A leucine on a loop beside a set of β-strands marks the binding site on our target, a DUF295 domain-containing protein from Strongyloidea. The binder is a 92-residue miniprotein. The structures and outcomes here all come from computer models, and none has been checked by experiment.

Target: MLSPIATVLLVVLVEWTTSSSSSCDPHLLELCPRCCAMLFSNYDCDIKEVLRLKVNGNGVLGAIWDDAPVAAIVRSGCLLELWDFRNQTGSHRSFGLDGYEIYQFDRYGFESVASSARCTCIK

Starting binder: GKTYTVTFKVTNTDADVDALEKAGIVLFAGENEDGKIVVMAIAKAKDPDKPSYVYSAVAIIDLSNADKKDATLTVTDADGNEYTIEATVTKN

Predicted complex (target, then binder):
């Protein structure tokens, strides 16, 4: 007769743990007005672990960022292109110009794959 | 200010613009911050819950020394079909 109360308490505790501290927010682009995109090595978009790609940014991601990006924020009006290989070859994925700004690469089969990038903006 | 005319033509098949839309190919054209013309052909992913692109082609065209230039965009749709698209940019 008193067992239904315990079930309600378990549901409340689960909701408390899900409400904490996601910081992935397109307004993070305000910290870099010249950025076309921000690449992250974590899904929380922690700005301490960010690679900033400036407008018309192009090239190799570098030793620290090679195979590291798992998420991105892409500025409205811009297209982020990622490639598996350093010479903008191999597996390719593009993000942007579709009404969304935040991309989690595991949803696209591109988690920790990218070795090169290009980011291109239009007015 | 200056204006530009951008046209797109598929060159490797008989597909027209309507066929590109049905294949999930979106075409973009615009001016970048340096005043150069950017043209893009972008293939949509098949998954409606992930509105992203599986492939893209981008060209940047500088008309400072010409009234007209062409660019070739090669893009593959979500089914693996390849499209070769010629973009022509003309100063008005």
């Amino acid at each position: 007769m008193l067992s239904p109360i315990a079930t309600v308490l378990l549901v409340v505790l689960v909701e408390w743990t899900t409400s904490s501290s996601s910081s992935c927010d397109p307004h993070l682009l305000e910290l870099c007005p010249r950025c076309c995109a921000m690449l992250f090595s974590n899904y929380d978009c922690d700005i301490k672990e960010v690679l900033r790609l400036k407008v018309n940014g192009n090239g190799v991601l570098g030793a620290i960022w090679d195979d590291a990006p798992v998420a991105a924020i892409v500025r409205s009006g811009c297209l982020l292109e990622l490639w598996d290989f350093r010479n903008q070859t191999g597996s390719h994925r593009s993000f942007g110009l579709d009404g969304y700004e935040i991309y989690q690469f595991d949803r696209y089969g591109f988690e920790s794959v990218a070795s090169s990038a290009r980011c291109t903006c239009i007015k | 200010g200056k204006t530009y005319t951008v046209t797109f033509k598929v060159t490797n098949t008989d597909a027209d613009v309507d066929a590109l839309e049905k294949a999930g190919i979106v075409l973009f054209a615009g001016e970048n911050e340096d005043g150069k013309i950017v043209v893009m052909a972008i293939a949509k992913a098949k998954d409606p819950d992930k509105p992203s692109y599986v492939y893209s082609a981008v060209a940047i065209i500088d008309l400072s020394n010409a009234d007209k230039k062409d660019a070739t965009l090669t893009v593959t749709d979500a089914d693996g079909n390849e499209y070769t698209i010629e973009a022509t940019v003309t100063k008005n």

At the outset, binder F28, V38, M40 and I42 cover a largely nonpolar patch made of target L97, L79, T120 and I122. Binder E31 and Y53 pair backbone to backbone with target K123 and S94 respectively, while binder S56 hydrogen-bonds to target E81, H92 and S94. Each step changes the running best, initially this design.

## Step 1: Position 53

Is the Y53→F variant expected to keep, gain or lose binding?

Result: Likely to keep it, and the running best stands. Binder Y53 touches target S94, L97 and D98, hydrogen-bonding to the backbones of the first two. F53 lacks the hydroxyl and rests against target R93 instead. Binder K50 loses target R107 and Y108, while binder D34 gains a hydrogen bond to target N56, so gains may offset losses.

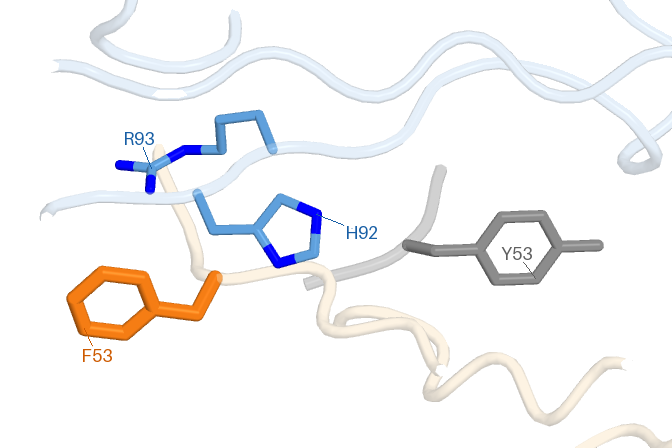
Y53→F near target H92 and R93, with the old binder laid onto the new pose, the old side chain gray, the new one orange and target residues blue. Dashes in these pictures mark polar contacts in a single prediction; the text goes by what most predictions agree on, which may be fewer bonds.

## Step 2: Positions 28, 38 and 56

Would swapping in F28→Q, V38→T and S56→I improve predicted binding?

Result: No, a large setback. The model cannot place this variant reliably. Polar groups replace the binder's nonpolar contacts with target L97, T120 and I122, and isoleucine cannot make the side-chain hydrogen bonds of S56. Any of these mismatches could be responsible.

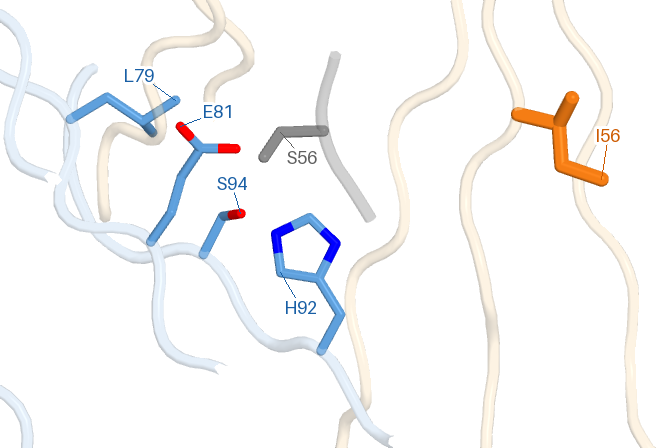
S56→I overlaid on the earlier pose, with target E81, H92 and S94.

## Step 3: Positions 31, 33 and 53

Does computed binding rise after E31→Y, E33→Q and Y53→L?

Result: No, it falls. Binder E31 pairs with target K123 through its backbone, and E33 only grazes the target. Losing the ring that lies over target S94 and L97 may matter, but the new pose is too uncertain to tell.

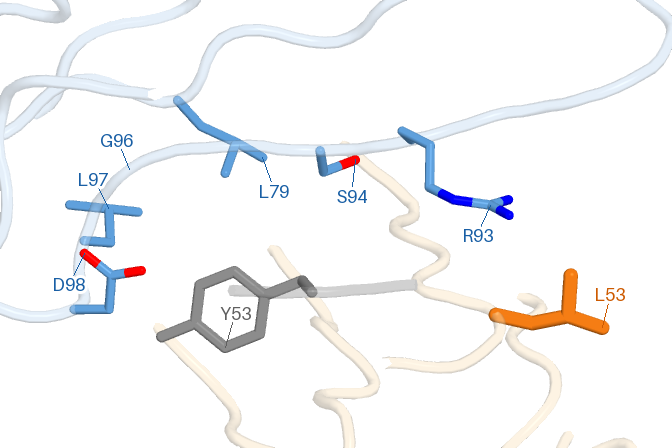
Y53→L overlaid on the earlier pose, with target S94, L97 and D98.

## Step 4: Positions 38, 52 and 53

Should we prioritize V38→M, S52→W and Y53→Q?

Result: No, deprioritize them; predicted binding falls sharply. No dependable pose emerges. The binder's side chains grow against target T120, I122 and Y108, while position 53 loses its ring. Crowding and lost packing are both plausible.

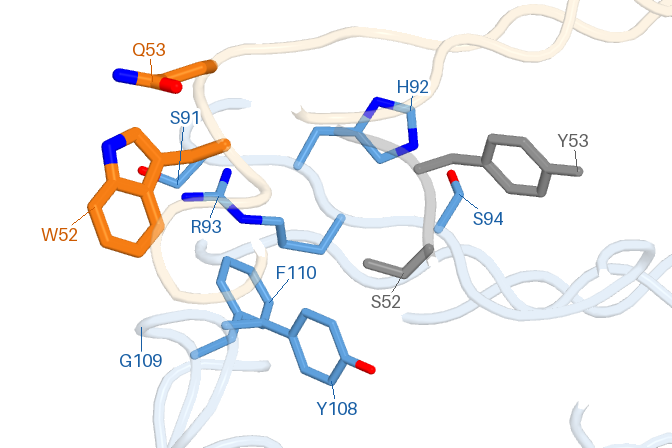
Y53→Q and S52→W overlaid on the earlier pose, with target R93, S94 and Y108.

## Step 5: Position 28

Is F28→K expected to keep, gain or lose binding?

Result: Likely to gain binding, and it becomes the running best. Binder K28 still lies against target L97, as a lysine's hydrocarbon stem can while its charged tip reaches water. Binder I42 now touches L97 too, and K50 loses its grip on target R107 and Y108. These shifts do not clearly explain the gain.

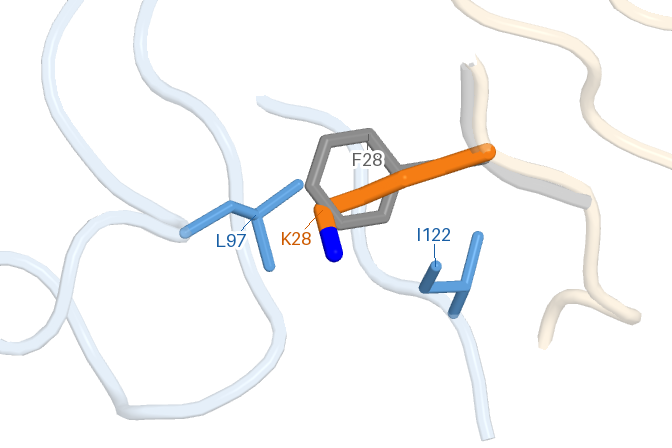
F28→K beside target L97 and I122.

## Step 6: Positions 31, 32 and 92

Would adopting E31→L, N32→D and N92→D improve the modelled binding?

Result: No, it's a lateral move, and is not kept. Binder L31 retains the backbone bond to target K123, which needs no particular side chain. Binder position 32 still only brushes the target, and 92 makes no lasting contact. Binder I42 leaves target L97 at no apparent cost.

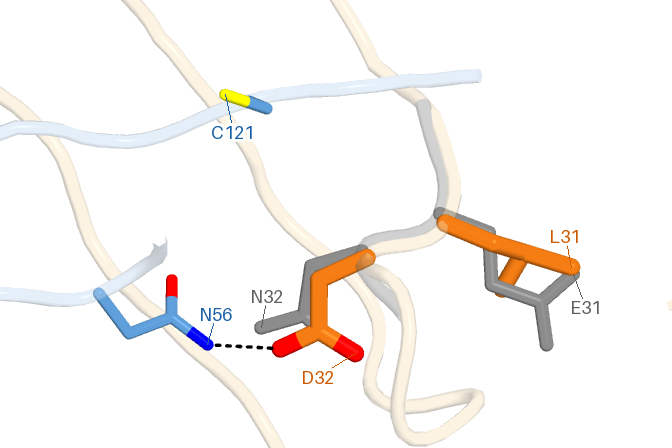
E31→L and N32→D near target N56 and C121.

## Step 7: Positions 29, 40 and 52

Does predicted binding rise after A29→S, M40→F and S52→F?

Result: Yes, it rises, and all three enter the running best. Binder F40 keeps methionine's contacts with target L79, L97 and T120 and adds I122. Binder F52 packs against target Y108, which serine only grazed, while position 29 stays marginal. The rings probably bury more nonpolar surface, though neither is tested alone.

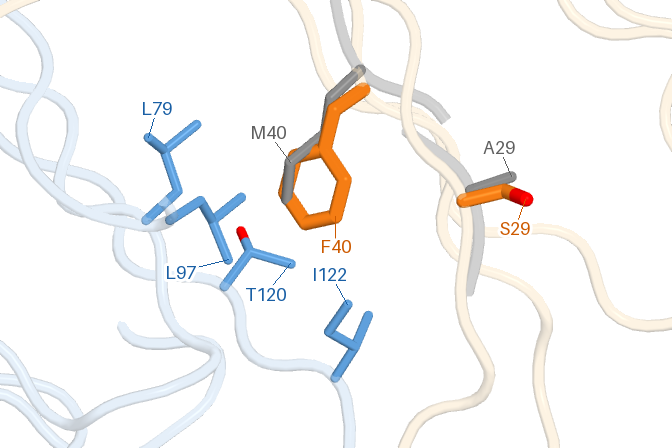
M40→F and A29→S with target L79, L97, T120 and I122.

## Step 8: Positions 31, 55 and 58

Should we prioritize E31→K, Y55→G and V58→K?

Result: No, deprioritize them; computed binding drops steeply. The pose becomes unreliable. Glycine removes the binder ring resting on target H92 and may loosen the strand. Lysine replaces the compact valine on target T120, bringing a positive charge near target R118. Their shares of the loss are unknown.

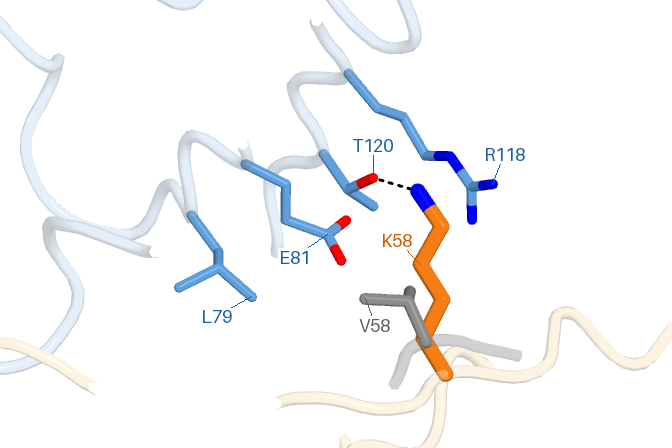
V58→K with target L79, E81, R118 and T120.

## Step 9: Positions 30, 32 and 50

Is the variant with G30→S, N32→E and K50→A expected to keep, gain or lose binding?

Result: Likely to lose a great deal. Binder G30 and N32 merely skim the target around I122, as K50 does at target R107 and Y108. Such light contacts do not explain why the model now finds no convincing placement, although position 30 may have little room.

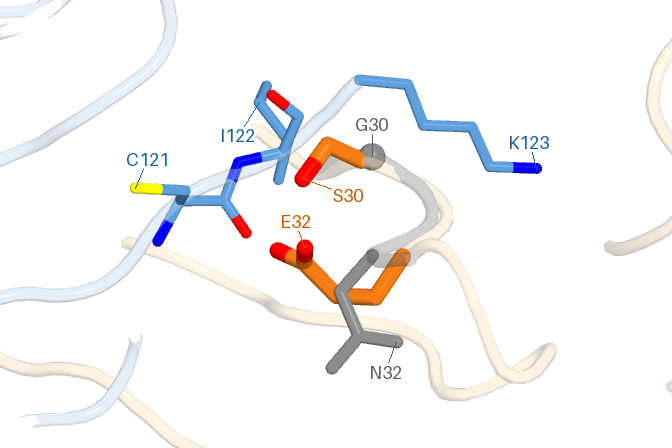
N32→E and G30→S overlaid on the earlier pose, with target C121, I122 and K123.

## Step 10: Positions 40, 58 and 60

Would switching to F40→Y, V58→R and I60→M improve predicted binding?

Result: No, a setback. Binder Y40 hydrogen-bonds to target T120, and M60 packs against it. Binder R58 leaves T120 for a salt bridge with target E81, but sits close to the positive target R118. Binder Y55 also loses target H92. Repulsion and the cost of burying polar groups may outweigh the new bonds.

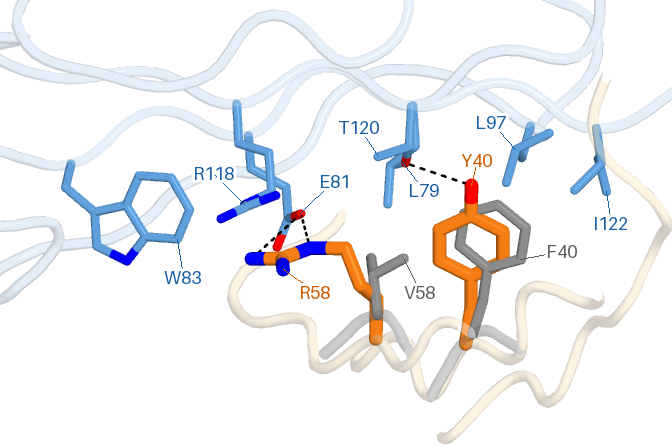
F40→Y and V58→R with target L79, E81, L97, R118 and T120.

## Step 11: Positions 39, 51 and 55

Does modelled binding rise after V39→T, P51→K and Y55→H?

Result: Yes, it rises, and the running best takes all three. Binder K51 lies against target Y103, whereas proline touched target Y108. Binder H55 keeps a ring on target H92, and position 39 has no stable contact before or after. A more flexible loop may fit better, but no single change can be credited.

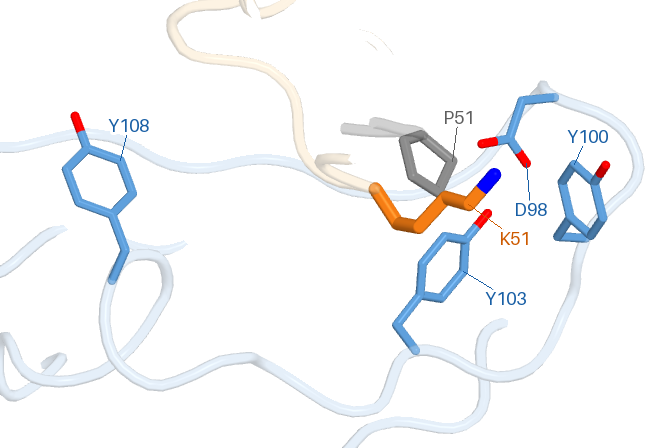
P51→K among target D98, Y100, Y103 and Y108.

## Step 12: Position 54

Should we prioritize V54→P?

Result: No, deprioritize it; predicted binding falls sharply. Binder V54 hardly touches target H92 and R93, but proline lacks a backbone NH and probably distorts this strand. The pose shifts, pulling binder F52 off target R93 and F95, and K28 off target L97. New contacts, including a salt bridge from binder E33 to target R34, do not compensate.

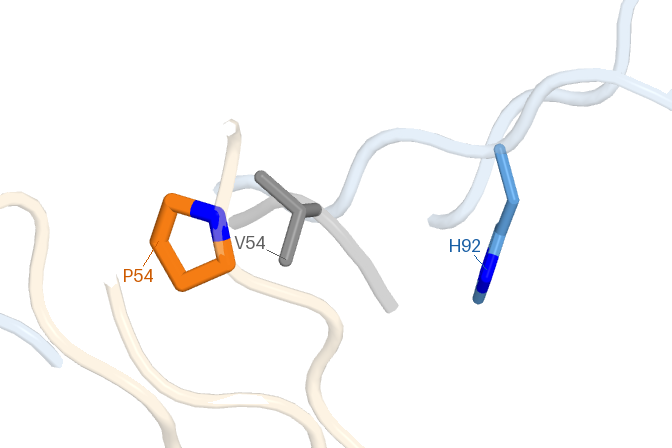
V54→P near target H92.

## Step 13: Position 58

Is V58→A expected to keep, gain or lose binding?

Result: Likely to lose much of it. Alanine still touches target T120, but binder F52 loses target R93 and F95, and binder Y53 loses target L79. Valine's branched side chain favors strands and fills more space, so it may steady this whole stretch.

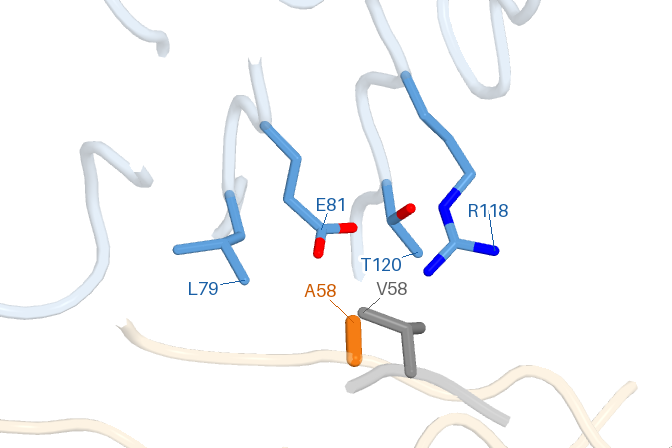
V58→A with target L79, E81, R118 and T120.

## Step 14: Positions 31, 40 and 52

Would trading up or down to E31→D, F40→I and F52→H improve computed binding?

Result: No, a major setback, with no trustworthy pose. Isoleucine removes the binder ring spanning target L79, L97, T120 and I122. Histidine offers a more polar ring to target R93, F95 and Y108, and aspartate is a poor strand former opposite target K123. Each could contribute.

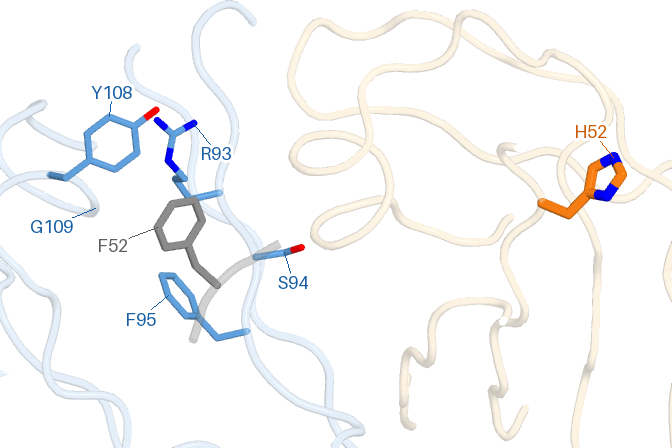
F52→H overlaid on the earlier pose, with target R93, F95 and Y108.

## Step 15: Position 38

Does predicted binding rise after V38→M?

Result: No, it falls steeply. Binder V38 sits against target I122, and with methionine the model cannot settle on a pose. Both are nonpolar, so shape seems to matter. This change alone might also account for the loss in step 4.

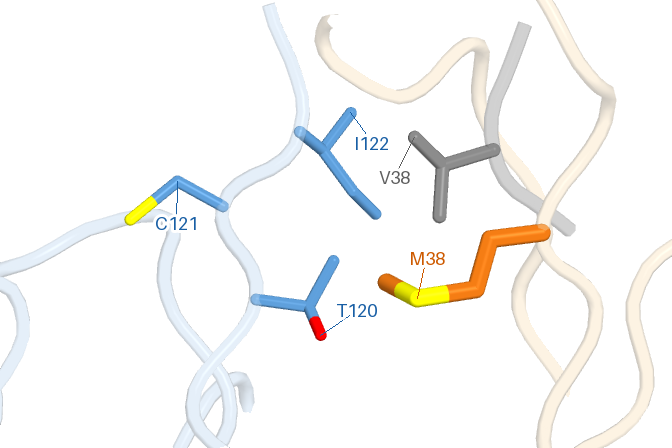
V38→M with target T120, C121 and I122.

## Step 16: Positions 31, 56 and 57

Should we prioritize E31→Q, S56→V and A57→S?

Result: No, deprioritize them; modelled binding drops heavily. The placement is again uncertain. Glutamine could keep the backbone bond to target K123, and binder A57 only brushes target E81. The likeliest cause is losing the S56 hydroxyl that bonds to target E81, H92 and S94, though it is not isolated.

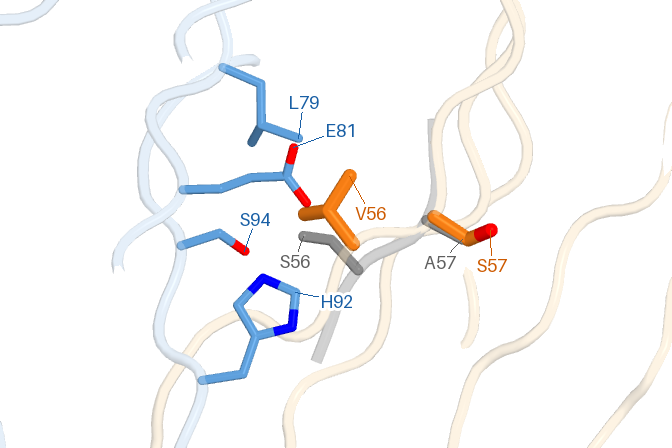
S56→V and A57→S overlaid on the earlier pose, with target E81, H92 and S94.

## Step 17: Positions 30, 32 and 60

Is the variant with G30→M, N32→I and I60→L expected to keep, gain or lose binding?

Result: Likely to lose binding by a wide margin. The original binder residues only graze the target between T120 and K123, and no reliable new pose is available. As in step 9, a side chain at binder position 30 might crowd target I122, but position 32 changes both times too.

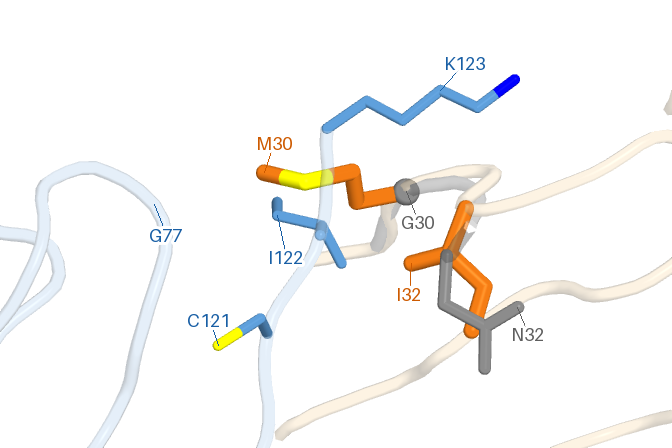
G30→M and N32→I overlaid on the earlier pose, with target C121, I122 and K123.

## Step 18: Positions 28, 55 and 60

Would swapping in K28→F, H55→F and I60→L improve predicted binding?

Result: No, a large setback, leaving the pose in doubt. Phenylalanine returns beside target L97, undoing step 5, and replaces the polar binder ring on target H92. Binder I60 has only slight contact with target T120. The old contacts cannot single out a cause.

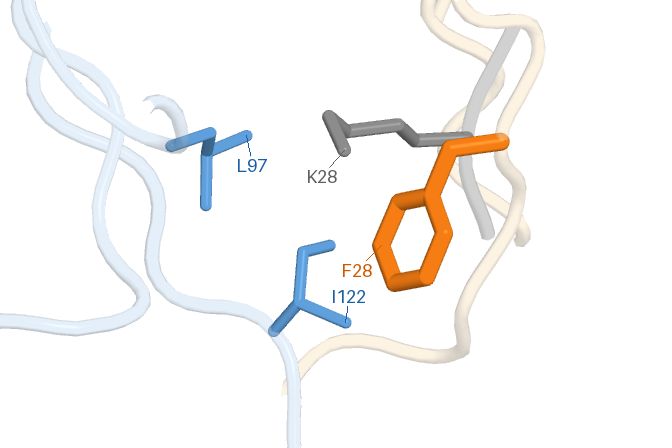
K28→F beside target L97 and I122.

## What the target wants

The best design comes from step 11 and carries F28→K, A29→S, V39→T, M40→F, P51→K, S52→F and Y55→H. It is predicted to bind far better than the start, with a confidently modelled interface.

Final binder: GKTYTVTFKVTNTDADVDALEKAGIVLKSGENEDGKIVTFAIAKAKDPDKKFYVHSAVAIIDLSNADKKDATLTVTDADGNEYTIEATVTKN

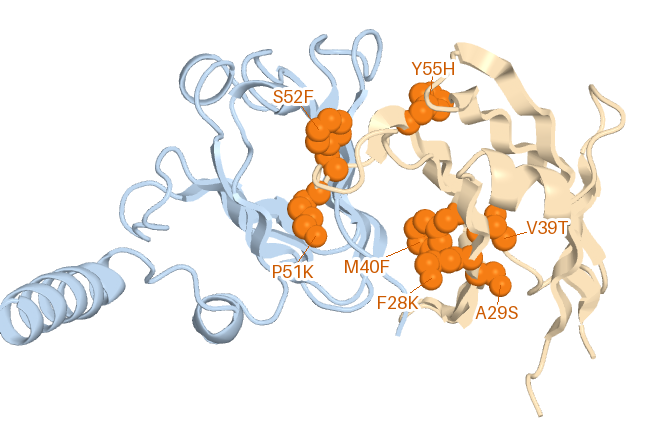
The final complex, with the target pale blue, the binder pale orange and side chains that differ from the start as orange spheres.

The predictions favor phenylalanine at binder position 40 over target L79, L97, T120 and I122, flanked by compact valines at 38 and 58. Beside target L97, they prefer lysine to phenylalanine at 28.

They also favor an aromatic stretch: binder F52 against target R93, F95 and Y108, Y53 along target S94, and H55 on target H92, with K51 reaching target Y103. Binder S56 supplies a small hydroxyl for target E81, H92 and S94. Position 31 pairs with target K123 through its backbone and tolerates leucine. Many of these preferences rest on grouped changes.

The clearest things to avoid are methionine at binder position 38, proline at 54 and alanine at 58. More tentatively, the predictions disfavor a positive charge at 58, a nonpolar residue at 56, and replacing G30 and N32 together.